# A minibinder against cyclic pyranopterin monophosphate synthase

The binder covers a largely helical surface of cyclic pyranopterin monophosphate synthase, where exposed valine and methionine side chains lie among charged residues, with loops at the edges. It is a 92-residue miniprotein that meets this surface with its first helix, the following loop and its third helix. All structures and outcomes here are computational predictions, and real binding may differ.

Target sequence: MTDERGFSHLDSQGKARMVDVSDKDKTNREAVAAGFIGMQPDTMKLLVQGAPKGDVLAVARVAGIMAAKQTQQLIPLCHNVPLTSVSVDFSLDTFKNRVAIQATAKCTWNTGVEMEALTAVSVAALTIYDMCKAVDRGMVIGEIRLLKKTGGCSGSFDAETNI

Starting binder: GDDDDARDRRDFRPLIRFGVRLLSNIVDNDDDDDDDDEEEISDLENNEDFRQDLRGVARVYARRHGLPYNPANGEALVDEVFREAREERRRR

Here is the predicted structure of the unmutated complex.
């Protein structure tokens, strides 16, 4: 005769199936990365004056966004992260003859997106190199770094305030 | 020598497939909420900055492959990307 154990929610291991509390660690995550590609003055002039000058930056922006989404395929130990947003922005500095590149990646997940942001900057820079290499093989990609991250296991990082 | 795929290089279909992958990457972020996906696709379709980026990619593609490009076919290529992306998502 069965007794009051009919009110138990048991499997063969009792309550072995507990909800994984890692769902409570899914938070809004943001990372901002930056870098630049430096070039000769004549190369910068062609980039600024070329119509349509936006085509180089359009191709580089698209390449950076795609690269962020494919980071796990490039960096073997990175997790697949469902990015909710990727943006890539450029600033042309005609005094220093460089294109400054900034990428922002966002997700709601249990791991950060700093590698996705860094990858976006890197591939955008490589794409500018590819587009301009016929006139300048001496371009230098540099100073690829994390500027900011928020969320995650150890909290926030901001390169401007982390001294 | 002999390149049996030479006709594919004069075709815009690889560009359109690239655009469809790009849209899929932007909207396929974590779950299967189809209502949000169609709204996101429509927002991108109506975003002139995004359309300009796609036209820039198409213009570079056309130049590299010796294909004709003008503003009218640039707009048509962008429209085709969105049409194909919606068709692909209906097949899911």
């Amino acid at each position: 005769m069965t007794d009051e154990r009919g009110f138990s929610h048991l499997d063969s291991q009792g309550k072995a199936r507990m909800v994984d509390v890692s769902d409570k660690d899914k938070t809004n995550r943001e990372a901002v990365a930056a870098g630049f590609i430096g070039m000769q003055p004549d190369t910068m002039k062609l980039l600024v004056q070329g119509a349509p000058k936006g085509d180089v930056l359009a191709v580089a922006r698209v390449a950076g966004i795609m690269a962020a989404k494919q980071t796990q395929q490039l960096i073997p130990l990175c997790h697949n992260v469902p990015l909710t947003s990727v943006s890539v922005d450029f600033s042309l500095d005609t005094f220093k003859n460089r294109v400054a590149i900034q990428a922002t990646a966002k997700c709601t997940w249990n791991t950060g997106v700093e590698m996705e942001a860094l990858t976006a900057v890197s591939v955008a820079a490589l794409t500018i190199y590819d587009m301009c290499k016929a006139v300048d093989r001496g371009m230098v990609i540099g100073e690829i770094r994390l500027l900011k991250k928020t969320g995650g296991c150890s909290g926030s990082f901001d390169a401007e305030t982390n001294i | 020598g002999d390149d049996d795929d030479a006709r594919d290089r004069r075709d815009f279909r690889p560009l359109i497939r690239f655009g469809v992958r790009l849209l899929s990457n932007i909207v396929d972020n974590d779950d299967d909420d189809d209502d949000d996906d169609e709204e996101e696709i429509s927002d991108l379709e109506n975003n002139e900055d995004f359309r300009q980026d796609l036209r820039g990619v198409a213009r570079v593609y056309a130049r590299r492959h010796g294909l004709p490009y003008n503003p009218a076919n640039g707009e048509a290529l962008v429209d085709e990307v969105f049409r194909e992306a919606r068709e692909e998502r209906r097949r899911r």

Each variant is built on the current lead, initially the starting binder, and compared with it. Its changes carry forward only if it becomes the lead.

## The first helix and its loop

The first variant changes F to K at position 18, where the binder's ring rests against target V62 and M66. It comes out behind in the prediction and has no reliable placement on the target. A charged lysine is probably a poor substitute beside these nonpolar side chains.

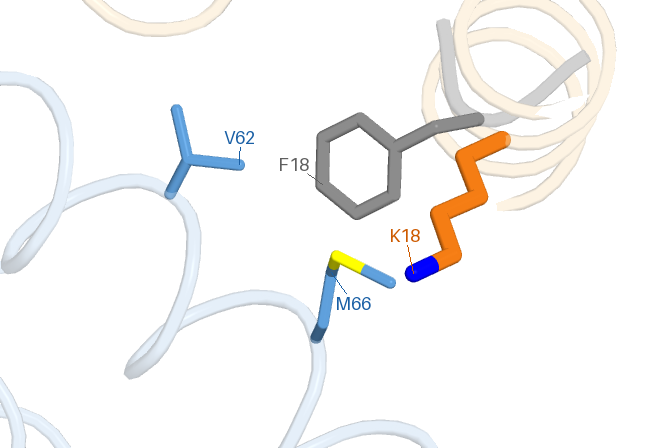
F to K at position 18 near target V62 and M66, with the old side chain gray, the new one orange and target residues blue. The close-ups each come from a single predicted structure, whose polar contacts are dashed; a bond that most other predictions lack is treated as absent in the text.

The next combines I to V at position 26, N to D at 29, D to E at 30 and R to L at 59. Binder I26 grazes target I65 and K69, while N29 lies against target P82 and D30 brushes it. Binder R59 forms a salt bridge with target D55. The modelled interface deteriorates, leaving the binding position uncertain. Losing the salt bridge may contribute, but the changes cannot be judged separately.

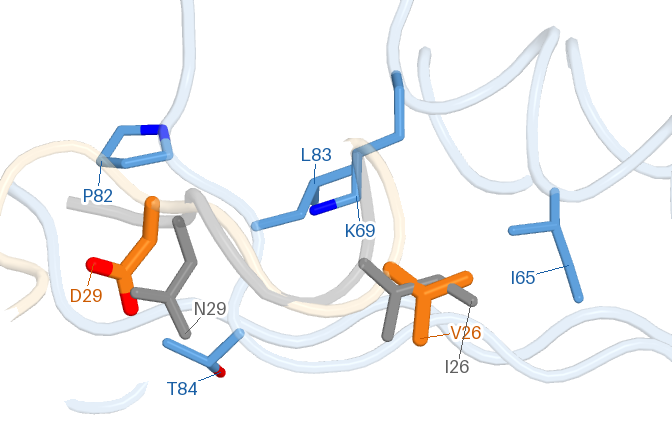
N to D at position 29 and I to V at 26, overlaid on the earlier pose near target I65, K69 and P82.

## The third helix and neighboring contacts

G to N at position 56 adds a side chain where the binder skims target D55, A58 and V59. This variant falls behind in the prediction, with no dependable docked structure. The helix approaches closely here, so asparagine may be too bulky or too polar.

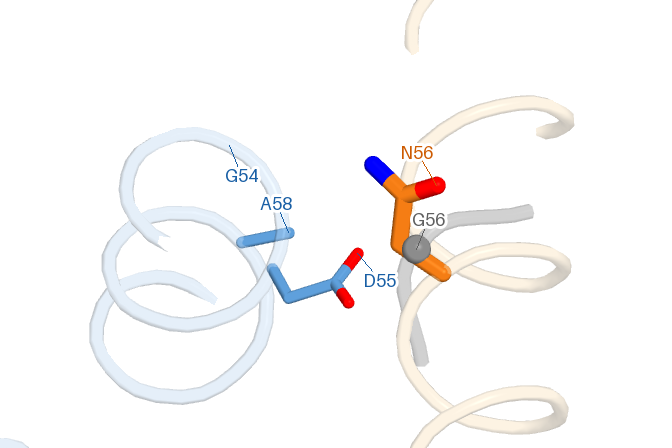
G to N at position 56 beside target G54, D55 and A58.

Another variant makes R to G at position 21, I to Y at 26, N to R at 29 and V to W at 57. Binder R21 and I26 touch the target lightly, at M66 and at I65 and K69 respectively. Binder N29 meets target P82, and V57 nestles against target V59 and V62. The modelled interface deteriorates sharply, and no clear arrangement emerges. Larger side chains could crowd the surface and glycine could loosen the helix, though neither effect is isolated.

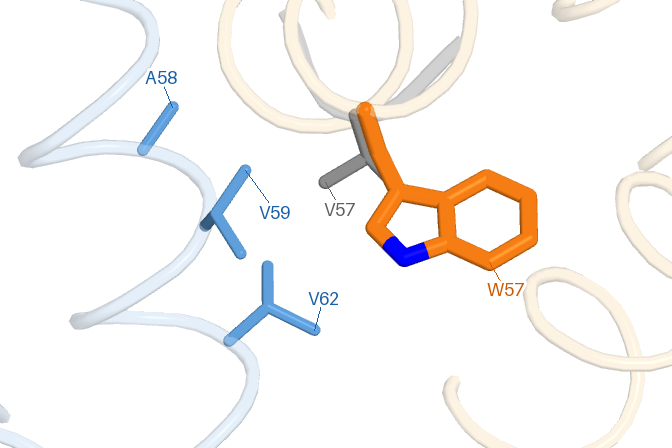
V to W at position 57, overlaid on the earlier pose near target A58, V59 and V62.

Next come D to E at position 53, V to T at 57, R to Y at 59 and R to F at 64. Binder D53, R59 and R64 form salt bridges with target R61, D55 and D130 respectively, while V57 covers target V59 and V62. The combination comes out far behind in the prediction and cannot be placed with confidence. Removing both arginines while making a nonpolar contact more polar plausibly costs too much.

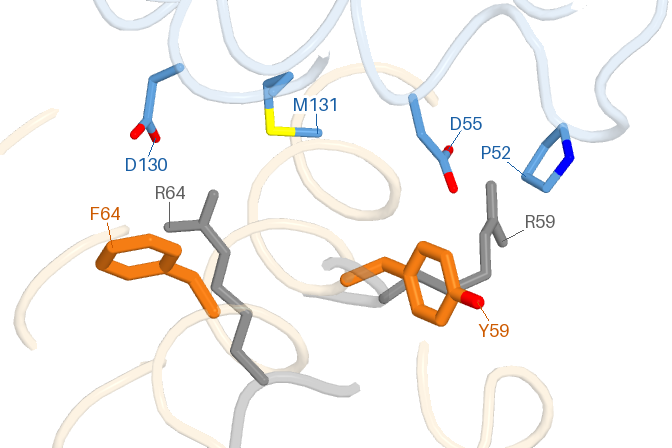
R to F at position 64 and R to Y at 59, overlaid on the earlier pose near target P52, D55, M131 and D130.

## Around the target's V62 and M66

L to I at position 22 reshapes a binder side chain lying against target V62 and M66. The modelled interface improves, and this variant becomes the current lead. Isoleucine keeps both partners, while binder F18 loses its contact with them and N25 loses its hydrogen bond to the target's K69 backbone. Binder I26 now sits against target I65 and M66 and makes a backbone hydrogen bond with K69. The branched side chain may let the helix settle differently.

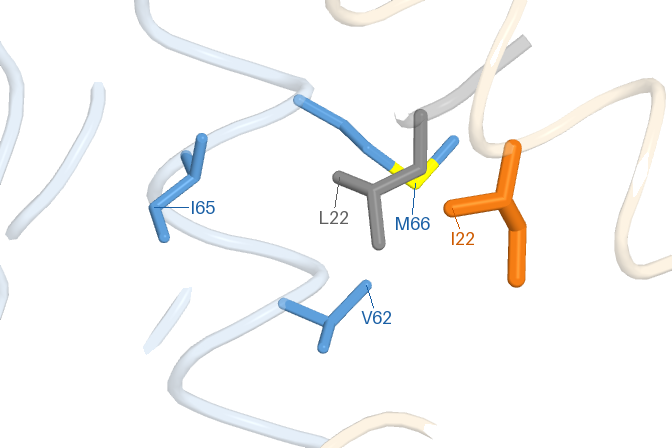
L to I at position 22 among target V62, I65 and M66.

The following variant carries I to V at position 22, I to Q at 26, D to S at 30 and D to E at 53. Binder I22 and I26 make the contacts just described, D30 has no lasting partner, and D53 meets target A58 and R61. The prediction puts it far behind, without a trustworthy complex. Polar glutamine may suit target I65 and M66 poorly, and glutamate may misalign the salt bridge, but no single cause is established.

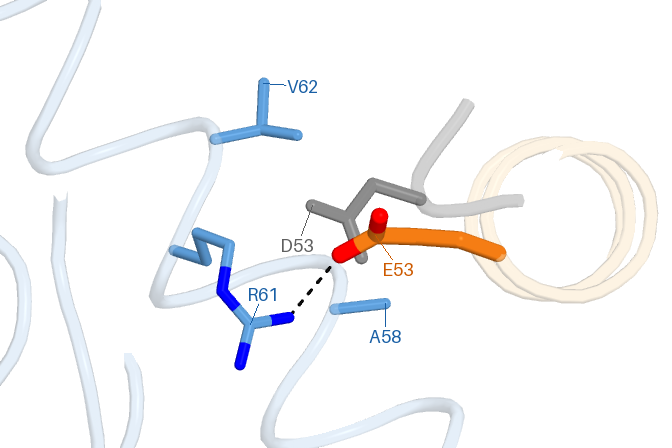
D to E at position 53 near target A58, R61 and V62.

## The loop and the edges of the interface

D to N at position 30 removes a charge from a binder residue with no persistent target contact. The prediction is essentially unchanged, so the lead stays. Asparagine finds no partner either, suggesting that this charge matters little.

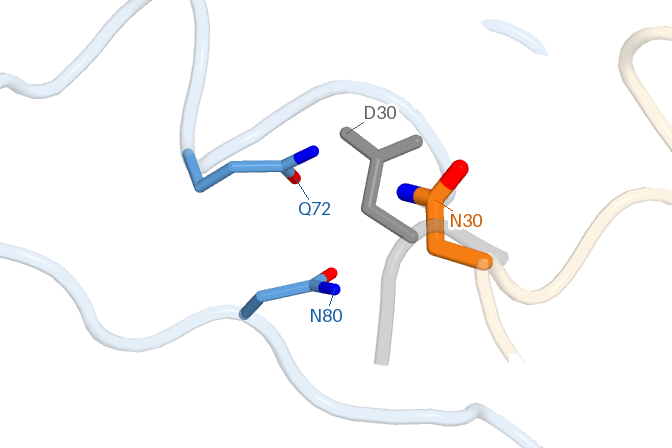
D to N at position 30 near target Q72 and N80.

R to F at position 59 replaces the binder arginine that leans on target P52 and pairs with D55. Here the modelled interface deteriorates. Phenylalanine keeps no regular contact with the target. Because this change stands alone, it supports a role for the long, positive side chain beside target D55.

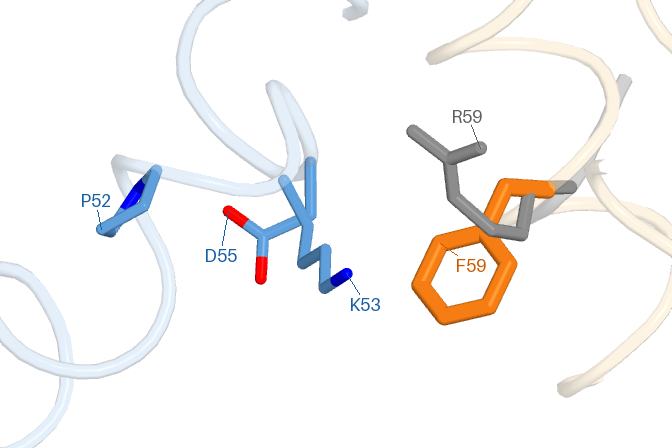
R to F at position 59 near target P52, K53 and D55.

D to S at position 8 alters a first-helix residue that makes no sustained target contact. The variant draws level in the prediction and is not retained. Serine also lies away from the target.

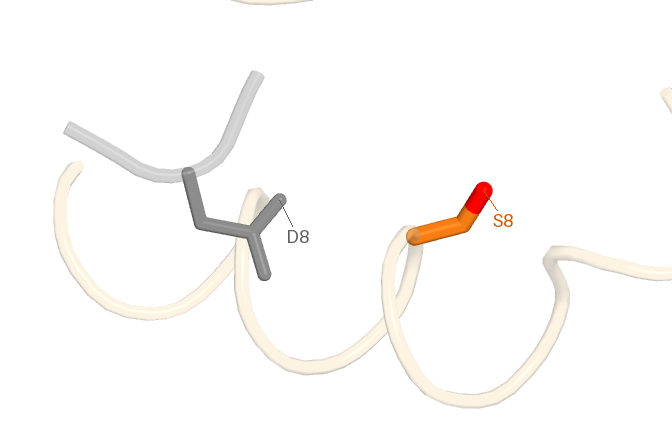
D to S at position 8, with the old binder overlaid on the new pose and no target residue nearby.

D to P at position 30 returns to the binder's unpartnered loop aspartate. This variant comes out ahead in the prediction and takes the lead. Proline fits against target N80, V81 and P82, and binder N29 gains a hydrogen bond to target K69. Since asparagine made little difference, the benefit probably comes from proline's nonpolar ring and restrained backbone more than from removing charge.

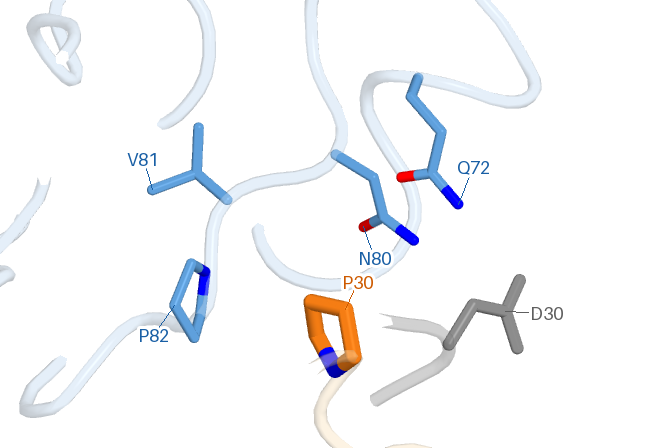
D to P at position 30 beside target Q72, N80, V81 and P82.

The next variant joins N to I at position 25, D to S at 28, E to A at 39 and L to I at 77. Binder N25 touches target M66 and Q70, and D28 makes a backbone hydrogen bond with target K69. The other two have no regular target contact. The modelled interface improves, and all four changes carry forward. Binder I25 and S28 keep the same partners, while A39 and I77 remain uninvolved. Isoleucine may complement target M66 better than asparagine does, but the gain belongs to the set.

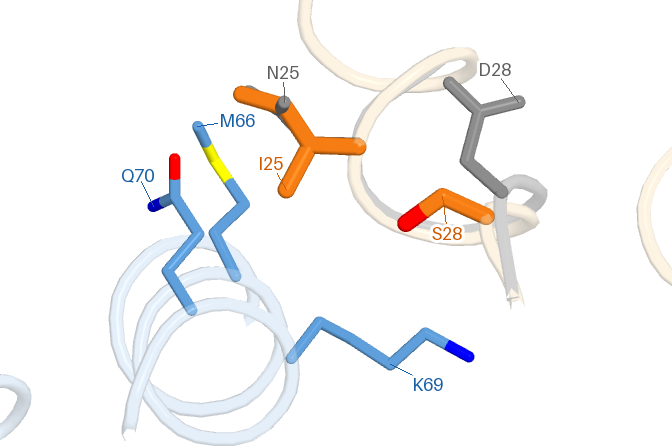
N to I at position 25 and D to S at 28 beside target M66, K69 and Q70.

## Helical contacts and outlying positions

V to L at position 60 enlarges a binder side chain seated against target D55, V59 and M131. It comes out behind in the prediction. Leucine retains those neighbors, and binder R59 adds close contact with target D55, so the contacts do not explain the loss. Valine may simply fit the space better.

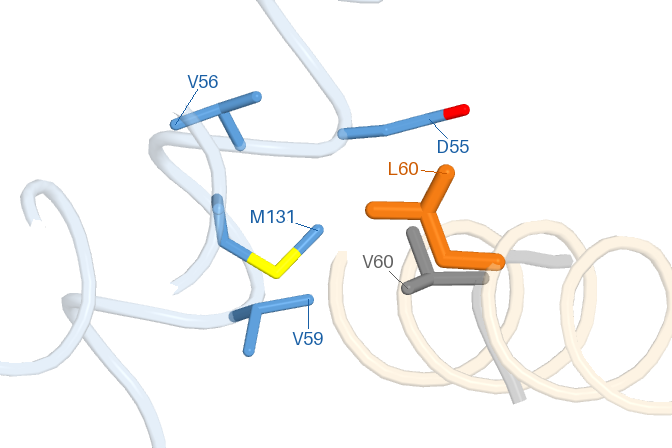
V to L at position 60 among target D55, V56, V59 and M131.

N to Q at position 73 lengthens a residue in the binder's fourth helix with no lasting target contact. The modelled interface holds steady, and the lead stays. Glutamine likewise remains clear of the target.

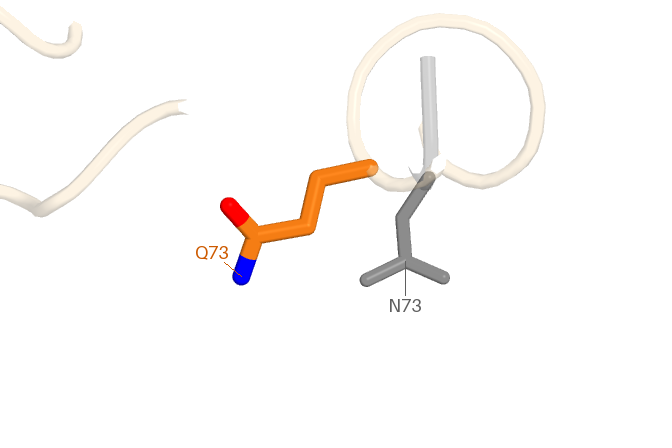
N to Q at position 73, with no target residue nearby.

I to V at position 22 is now paired with G to A at 56. Binder I22 touches target V62 and M66, while G56 only brushes target D55, A58 and V59. The pair comes out ahead in the prediction and becomes the current lead. Binder V22 keeps only target M66, and A56 rests against target D55. Alanine favors helices and may fill a gap unsuited to asparagine, although its effect is not isolated. Valine's presence here also shows why it cannot be blamed outright for the earlier combination containing it.

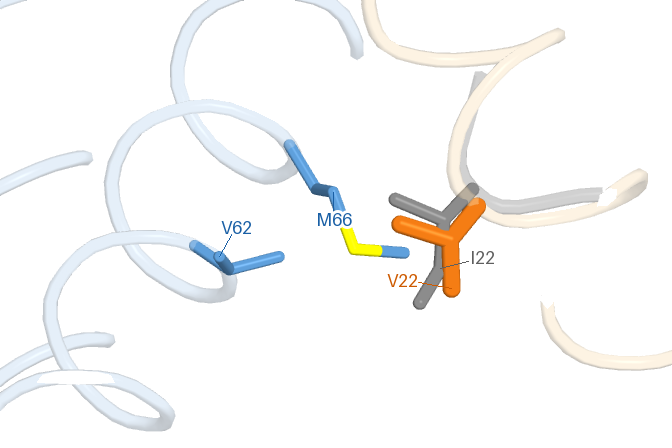
I to V at position 22 near target V62 and M66.

D to S at position 8 is tried on this lead, where the aspartate still has no target partner. Again the prediction hardly moves, and the change is dropped. Serine makes no lasting contact.

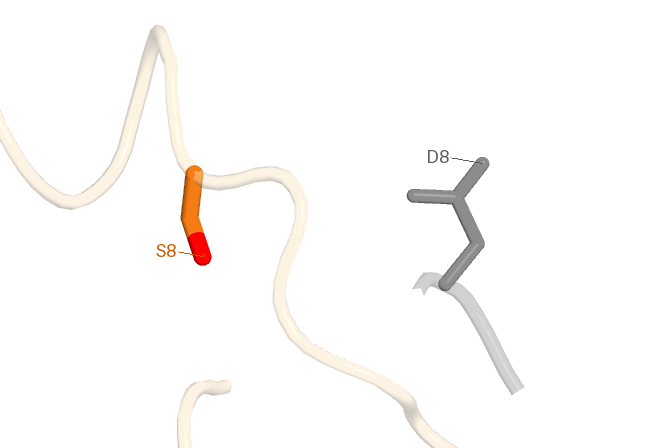
D to S at position 8, with the previous binder overlaid on the new pose and no target residue in range.

A to P at position 6 affects another binder residue away from the interface. The variant ties in the prediction and is not adopted. Proline gains no target contact, and any disturbance this early in the helix seems to matter little.

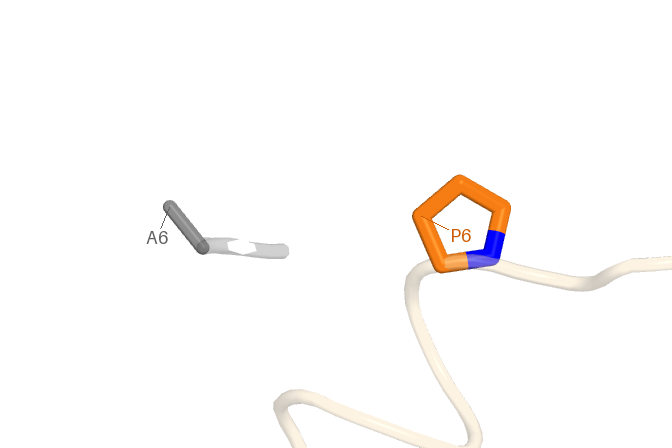
A to P at position 6, with no target residue nearby.

## The assembled interface

The best design is the lead that gained V22 and A56. It also carries I25, S28, P30, A39 and I77. It comes out far ahead of the starting binder in the prediction, with a confidently modelled interface.

Final binder: GDDDDARDRRDFRPLIRFGVRVLSIIVSNPDDDDDDDEAEISDLENNEDFRQDLRAVARVYARRHGLPYNPANGEAIVDEVFREAREERRRR

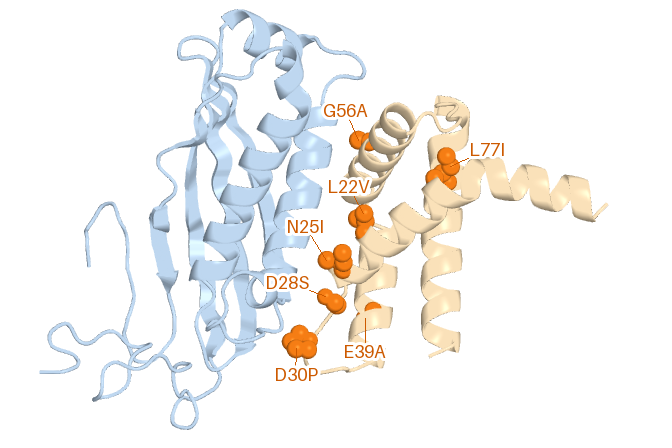
The final complex, with the target pale blue, the binder pale orange and side chains that differ from the start as orange spheres.

The predictions favor branched, nonpolar side chains over the target's exposed helix: binder V22, I25 and I26 around target M66, and binder V57 against target V59 and V62. They favor compact residues where the third helix approaches closely, with binder A56 by target D55 and V60 reaching target M131.

Around this center, the favored design keeps complementary charges, pairing binder D53 with target R61, R59 with target D55, and R64 with target D130. Binder I26 and S28 make backbone hydrogen bonds with target K69. In the loop, binder P30 covers target N80 to P82, and D31 meets target P82 and W109.

The predictions argue against asparagine at binder position 56, phenylalanine at 59, leucine at 60 and, at least in the starting design, lysine at 18. Combinations that put bulky or polar residues at 26 or 57 also fare poorly, though individual blame is uncertain. The changes tried at outlying positions 6, 8 and 73 offer no predicted gain.